Designing a nanobody against a RelE/ParE family toxin

The surface this nanobody covers is formed mainly by a helix, the N-terminal strand beside it and a few nearby loop residues. It belongs to a Streptomyces RelE/ParE family toxin from a type II toxin-antitoxin system.

Target sequence: MRRCRVVYDPVAEKAHDAMPPRIRRRFDEVLAGTLATDPYGHGSSPVGGERDRRDATVDDVIIRYYVSGSVSTVTVVRVIRAEL

Starting nanobody: QVQLQESGGGLVQAGGSLRLSCAASGTTLSRNVVGWYRQAPGKEREFVATITSEGIIKYADSVKGRFTISRDNAKNTVYLQMNSLKPEDTAVYYCAVILLRRRRTLDVELYWGQGTQVTVSS

Co-folded model of the target and the binder:
């Protein structure tokens, strides 16, 4: 069994909580199946020359996050949804 | 207790096909994210495919168009149909179920099967 944690900072948490429940559940599952277990893959890109500061698209939602490899944690600091 | 059993591996010539199966007990695959990963000798375990509870599917670029993940909810079983196999597909293939637990954070727990060997000869 391998464990990974996804943590949201306050701004990102508010945006995440504002998602309609079905959309949030779908987003959570796609994130878990992709970036939570392979945070540098799946089209993720480094930001500002920092390997552990990443941008990625998950289920058509853009996120910015940090990778903390020593504690197997992804910390989401931005959540940007298309408004269409 | 989550248990996963892979089957269907074997030796096949390049260009051939195999279908891997993964039967689960102790969890309901249709309600979770389920996937396939593989590990070649001397390499790290790599993502192959996942399917979410709502049926959203993702593939690694190296297998897209050749491999198909599916599941049979009545049998609590997930499959990987592998077509047009190449020697570089040689690996131990692992079924995985990914459980999400929400507390204050989203905890992601990945459970592996025992793996099944796939060998693709030239």
């Amino acid at each position: 069994m391998r464990r990974c944690r996804v943590v949201y900072d306050p701004v990102a948490e508010k945006a995440h909580d504002a998602m309609p429940p079905r959309i949030r559940r779908r987003f959570d599952e796609v994130l878990a199946g992709t970036l939570a277990t392979d945070p540098y893959g799946h089209g993720s890109s480094p930001v500002g020359g920092e390997r552990d500061r990443r941008d990625a698209t998950v289920d058509d939602v853009i996120i910015r996050y940090y990778v903390s490899g020593s504690v197997s944690t992804v910390t989401v600091v931005r959540v940007i949804r298309a408004e269409l | 207790q989550v248990q996963l059993q892979e089957s269907g591996g074997g030796l096949v010539q390049a260009g051939g096909s195999l279908r891997l199966s993964c039967a689960a007990s102790g969890t309901t695959l249709s309600r979770n994210v389920v996937g396939w990963y593989r590990q070649a000798p001397g390499k790290e375990r790599e993502f192959v495919a996942t399917i979410t509870s709502e049926g959203i599917i993702k593939y690694a670029d190296s297998v897209k168009g050749r491999f198909t993940i599916s599941r049979d909810n009545a049998k609590n079983t997930v499959y990987l149909q592998m077509n047009s196999l190449k020697p570089e597909d040689t690996a131990v293939y692992y079924c995985a179920v990914i459980l999400l637990r929400r507390r204050r954070t989203l905890d992601v727990e990945l459970y592996w099967g025992q793996g099944t060997q796939v060998t693709v000869s030239s």

Residues are numbered sequentially along each chain, not by an antibody scheme. The binder's CDR3 loop pairs with the target strand through backbone hydrogen bonds to Arg2, Cys4 and Val6. All three CDRs meet the target helix, where acidic Asp28 and Glu29 lie beside small Ala32 and Gly33. Every structure and binding effect described here is computed, not measured.

Each variant is made from the working design, the best so far, and compared with it. Its substitutions are carried forward only if it improves on that design.

Problem: What does Arg102Ile + Leu106Phe, both in CDR3, do to the starting design?

Solution: The variant is predicted to bind worse. Arg102 forms a salt bridge with target Asp28, whereas isoleucine finds no stable partner. Phe106 keeps leucine's backbone bond to target Val6 and its packing against Val6 and Asp28, but binder Thr105 loses target Val7. The missing salt bridge is a plausible cause, though the bulkier ring may contribute.

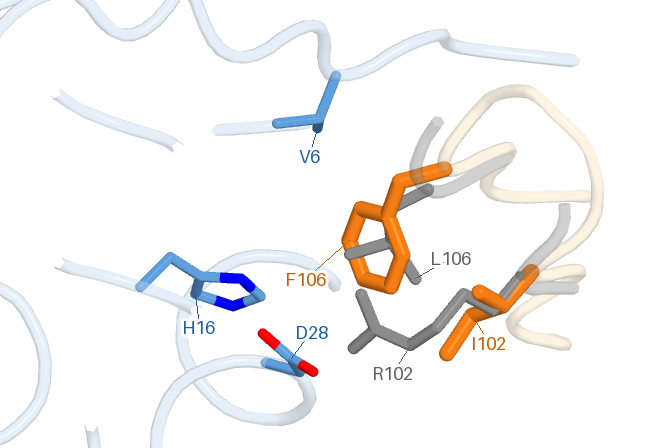
Arg102Ile + Leu106Phe, with old side chains in gray, new ones in orange, and target Val6, His16 and Asp28 in blue. These views use one predicted model apiece and draw its polar contacts as dashes; only those that persist from model to model count as bonds in the text.

Problem: How does Val33His + Glu54Asp, in CDR1 and CDR2, fare?

Solution: The pair is predicted to be harmful. His33 rests on target Glu29 as valine does, while the shorter Asp54 gives up salt bridges to target Arg22 and Arg25 and only grazes Arg26. Binder Tyr37, Thr50 and Thr52 also lose contacts along the helix, suggesting that the larger histidine disturbs the fit.

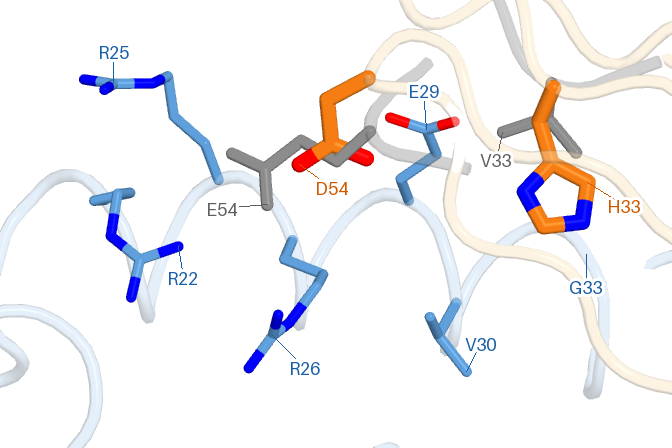
Val33His + Glu54Asp beside target Arg22, Arg25, Arg26 and Glu29.

Problem: What follows from Thr105Arg + Asp107Gly in CDR3?

Solution: Predicted binding is about the same, so the working design stays. Arg105 trades packing on target Arg5 and Val7 for a positive charge near Arg5, and Gly107 loses the salt bridge to that arginine. The contacts do not explain why this is tolerated.

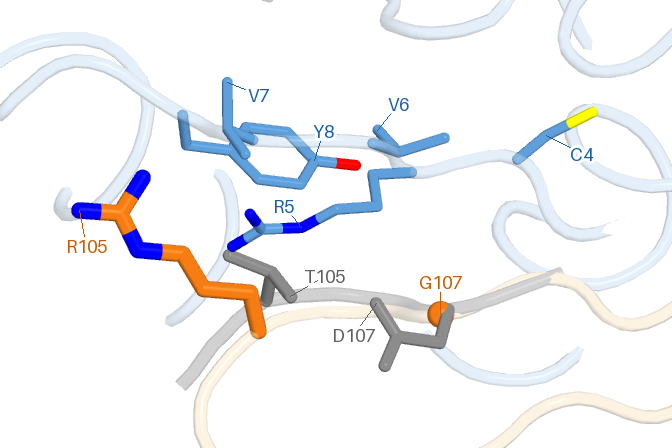
Thr105Arg + Asp107Gly along the target from Cys4 to Tyr8.

Problem: What is the effect of Arg102Tyr + Val108Ile, also in CDR3?

Solution: This variant is predicted to bind better and becomes the working design. Tyr102 replaces the salt bridge to target Asp28 with a hydrogen bond and packing, and removes a positive charge near target Arg24. Ile108 keeps valine's contacts with target Cys4, Ala32 and Ala36, and its extra carbon may fill that space more fully. Either substitution could supply the gain.

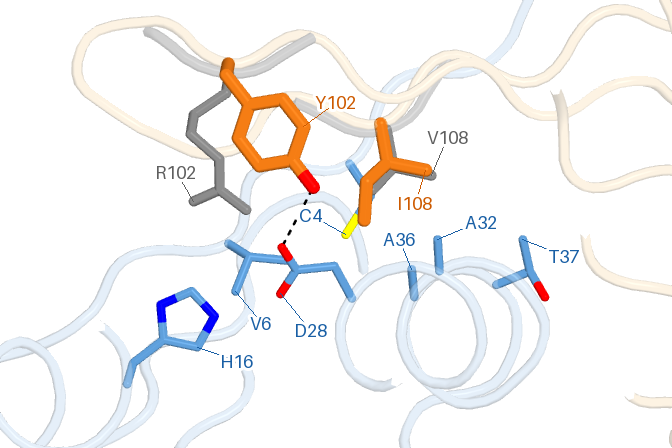
Arg102Tyr + Val108Ile with target Cys4, Asp28, Ala32 and Ala36.

Problem: How does CDR3 respond to Thr105Ile + Glu109Lys?

Solution: Binding is predicted to be far worse. Ile105 covers target Arg5 and Val7 just as threonine does. Lys109 loses glutamate's packing on target Met1 and brushes Arg3, where a positive charge is probably unwelcome. Binder Tyr102 also lets go of target Asp28.

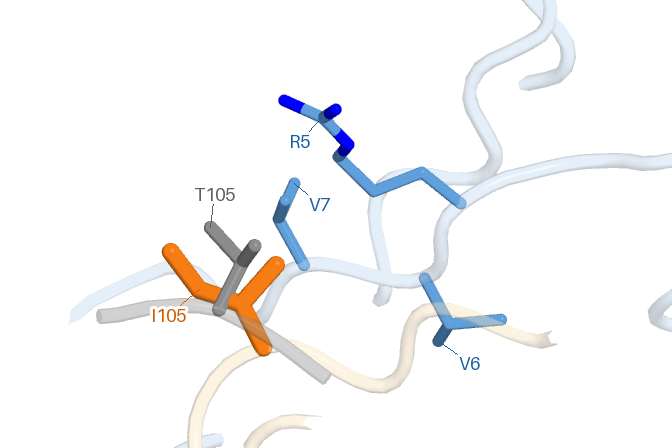
Thr105Ile against target Arg5, Val6 and Val7.

Problem: What happens with Tyr102His + Leu106Phe?

Solution: The variant is predicted to bind far worse. His102 has no lasting contact, so tyrosine's hydrogen bond and packing with target Asp28 disappear. Phe106 again keeps leucine's partners, but binder Ile108 loses target Ala36. Histidine may be too short for this position, although phenylalanine could share the blame.

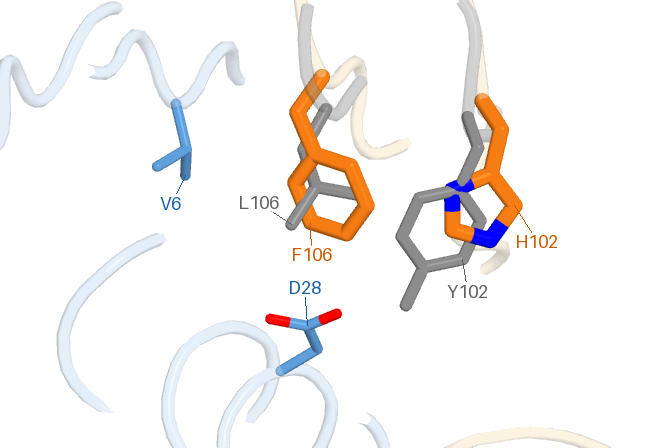
Tyr102His + Leu106Phe near target Val6 and Asp28.

Problem: Where does Glu54Asp + Ile98Ser, in CDR2 and CDR3, lead?

Solution: The pair is predicted to be helpful and joins the working design. Ser98 still touches target Ala32 and adds a hydrogen bond to its backbone. In the binder framework, Tyr37 moves its hydrogen bond from target Thr37 to the Gly33 backbone, and Phe47 gains target Thr34. Asp54 loses the salt bridge to target Arg22 and sits near the like-charged Glu29. That looks unfavorable, so serine seems the likelier source of the gain, though it is never tested alone.

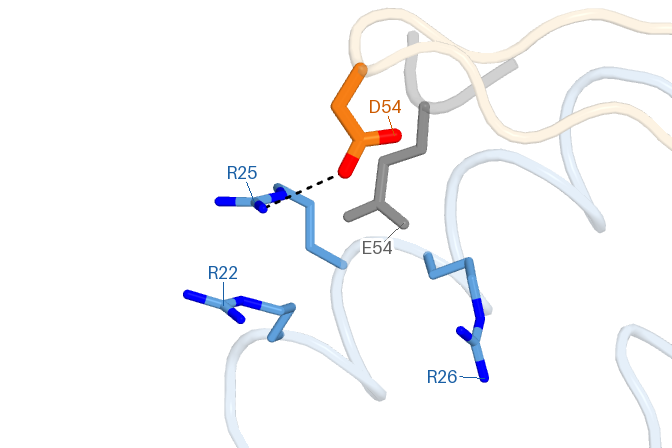
Glu54Asp with target Arg22, Arg25 and Arg26.

Problem: What do the arginines of Ser53Arg + Tyr102Arg bring to CDR2 and CDR3?

Solution: Together they are predicted to be very harmful. Arg53 keeps the backbone hydrogen bond to target Glu29 and forms a salt bridge with it. Arg102, however, does not recover its original bridge to target Asp28 and lies near the positive Arg5, while binder Ile108 loses target Ala36. These losses apparently outweigh the new charge pair.

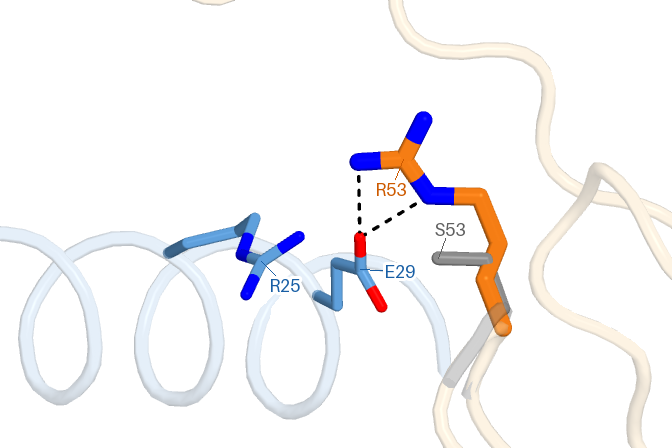
Ser53Arg beside target Arg25 and Glu29.

Problem: How does Leu106Met + Leu110Pro, in the strand-pairing stretch of CDR3, turn out?

Solution: It is predicted to bind far worse. Met106 preserves leucine's contacts. Proline has no amide hydrogen to donate, and position 110 loses its backbone bond to target Arg2 along with its packing on Thr37. Binder Ser98 and Ile108 also part from target Ala32 and Ala36, respectively, so disrupted strand pairing may loosen the hold on the helix.

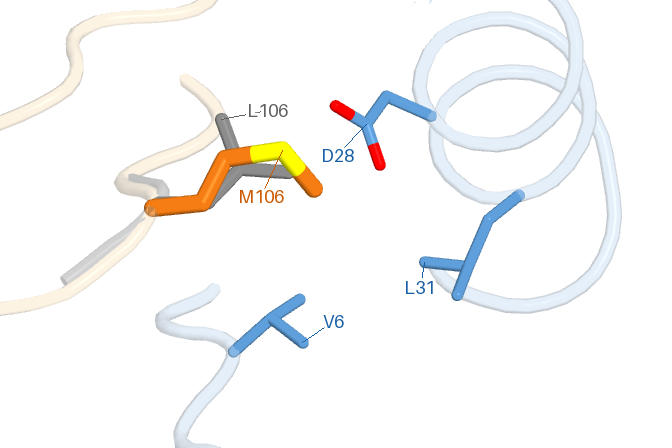
Leu106Met among target Val6, Asp28 and Leu31.

Problem: What comes of Asp54Asn + Ile108Met, in CDR2 and CDR3?

Solution: Predicted binding is far worse. In the working design, Asp54 lies near target Glu29, while Ile108 bonds to the backbone of target Cys4 and rests on Ala32 and Ala36. The variant cannot be placed reliably on the target, so there are no new contacts to explain the result.

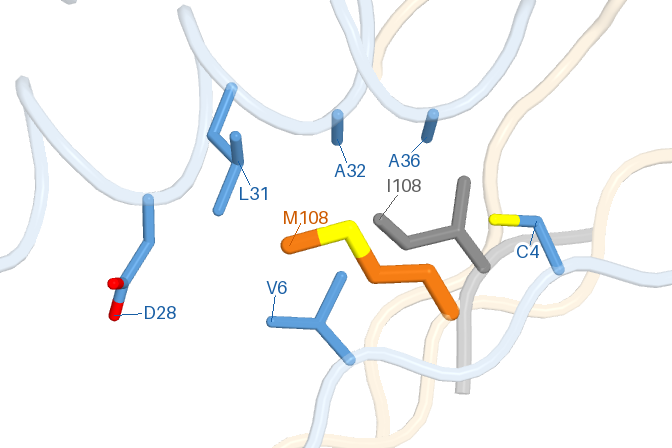
Ile108Met with target Cys4, Ala32 and Ala36.

Problem: What about Ser53Thr + Leu110Ile, which puts beta-branched side chains in CDR2 and CDR3?

Solution: The variant is predicted to bind better, and both substitutions are carried forward. Thr53 retains serine's hydrogen bonds to target Glu29 and adds packing against it. Ile110 keeps the backbone bond to target Arg2 and contact with Thr37, while shifting its other packing from Arg2 to Ala36. Both plausibly refine the fit without sacrificing hydrogen bonds.

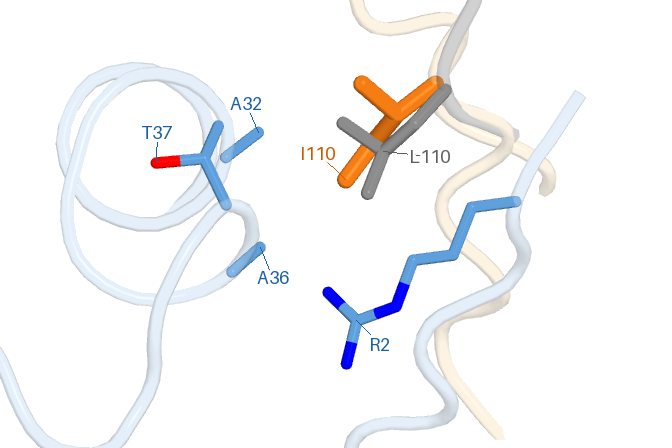
Leu110Ile near target Arg2, Ala36 and Thr37.

Problem: How does Thr50Asn + Asp54Tyr in CDR2 compare?

Solution: It is predicted to bind worse. Asn50 exchanges packing on target Gly33 for a hydrogen bond to its backbone, and Tyr54 replaces a like-charge approach to target Glu29 with packing on Arg25 and Glu29. These look attractive, but binder Phe47 and Lys58 lose target Thr34 and Val30, respectively, which may cost more.

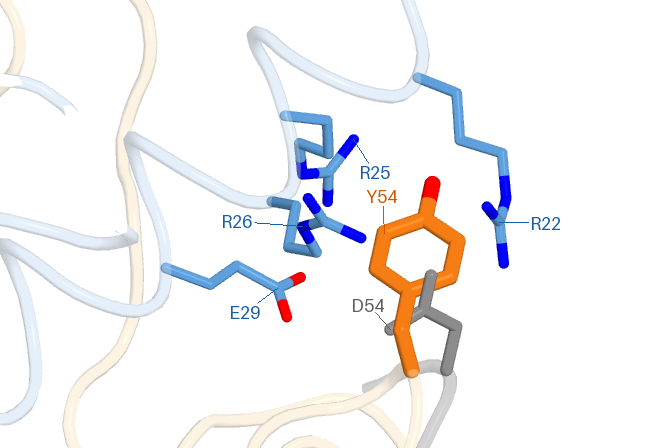
Asp54Tyr beside target Arg22, Arg25, Arg26 and Glu29.

Problem: What does Leu100Lys + Thr105Tyr do in CDR3?

Solution: The pair is predicted to be very harmful. Lys100 gains a salt bridge to target Glu29 and still touches Ala32, but loses leucine's packing across Asp28 and Glu29. Tyr105 keeps threonine's partners, while binder Tyr102 stops packing against target Asp28. This acidic patch seems to need nonpolar cover from position 100 more than an opposite charge.

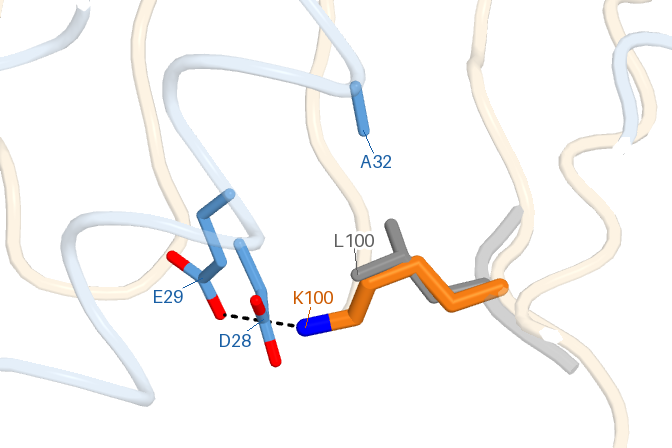
Leu100Lys over target Asp28, Glu29 and Ala32.

Problem: What is the result of Leu106His + Asp107Val, neighbors in CDR3?

Solution: Far worse binding is predicted. His106 holds on to target Val6 but leaves Asp28 for Tyr8, and binder Tyr102 also loses its packing on Asp28. Val107 swaps the salt bridge with target Arg5 for contact with Arg3. Since losing that bridge is tolerated in the Asp107Gly variant, histidine is the stronger suspect.

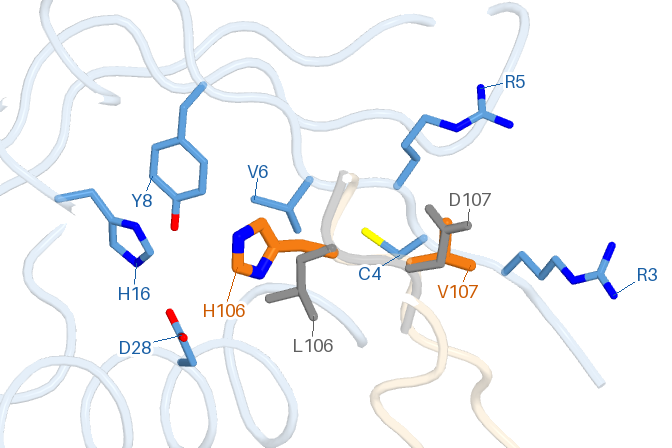
Leu106His + Asp107Val with target Arg3, Arg5, Val6, Tyr8 and Asp28.

Problem: How does Val33Thr + Ile56Thr, which adds hydroxyls to CDR1 and CDR2, fare?

Solution: It is predicted to be harmless but no real improvement, so it is not kept. Thr33 trades packing on target Glu29 for a hydrogen bond to its backbone, and Thr56 meets target Arg26 as isoleucine does. The exchange appears roughly even.

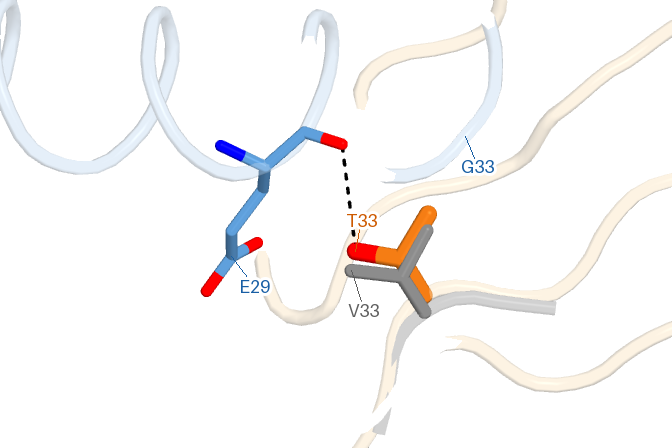
Val33Thr next to target Glu29 and Gly33.

Problem: What happens with Lys58Tyr + Ser98Leu, in CDR2 and CDR3?

Solution: The variant is predicted to bind worse. Tyr58 still lies against target Val30 and Asp59, but a hydrogen bond replaces the salt bridge to Asp59. Leu98 touches target Ala32 without serine's bond to its backbone, and binder Ile110 loses target Ala36. Any of these losses could contribute.

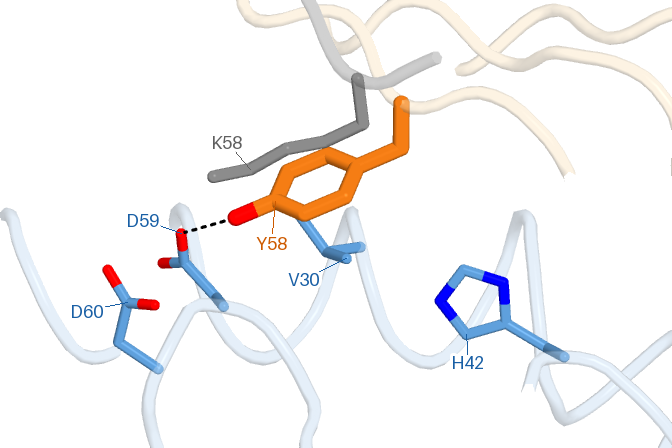
Lys58Tyr among target Val30, His42, Asp59 and Asp60.

The best design overall carries Ser53Thr + Glu54Asp + Ile98Ser + Arg102Tyr + Val108Ile + Leu110Ile. It is predicted to bind far better than the start, with a confidently modelled interface.

Final nanobody: QVQLQESGGGLVQAGGSLRLSCAASGTTLSRNVVGWYRQAPGKEREFVATITTDGIIKYADSVKGRFTISRDNAKNTVYLQMNSLKPEDTAVYYCAVSLLRYRRTLDIEIYWGQGTQVTVSS

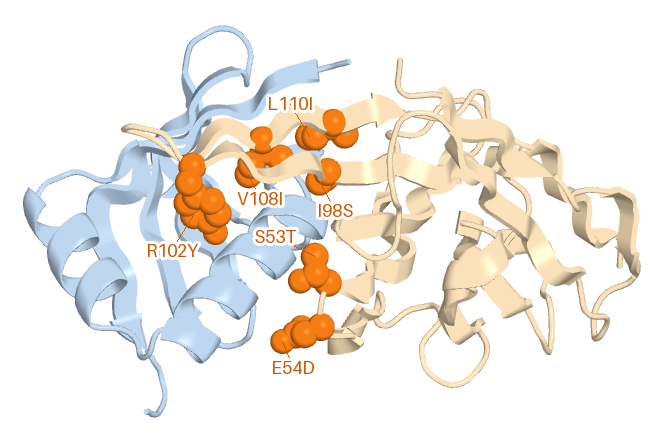
The final complex, with the target in pale blue, the binder in pale orange and the side chains that differ from the start as orange spheres.

Because the substitutions come in pairs, the preferences of single positions are inferences. Against this target, the predictions favor a CDR3 whose backbone pairs with the target strand at binder positions 106, 108 and 110, with branched aliphatic side chains reaching the helix: leucine, isoleucine and isoleucine. They also favor covering target Asp28 with binder Leu100, Leu106 and a hydrogen-bonding Tyr102. Small hydroxyl side chains suit binder positions 53 and 98, facing target Glu29 and Ala32, and Lys58 complements target Asp59. Binder positions 33, 56, 105 and 107 tolerate some change.

The predictions disfavor proline at binder position 110, lysine at 100 or 109, methionine at 108, and every tested replacement of Leu106 or Tyr102. Above all, they favor keeping the strand pairing and helix packing intact over adding a salt bridge at their expense.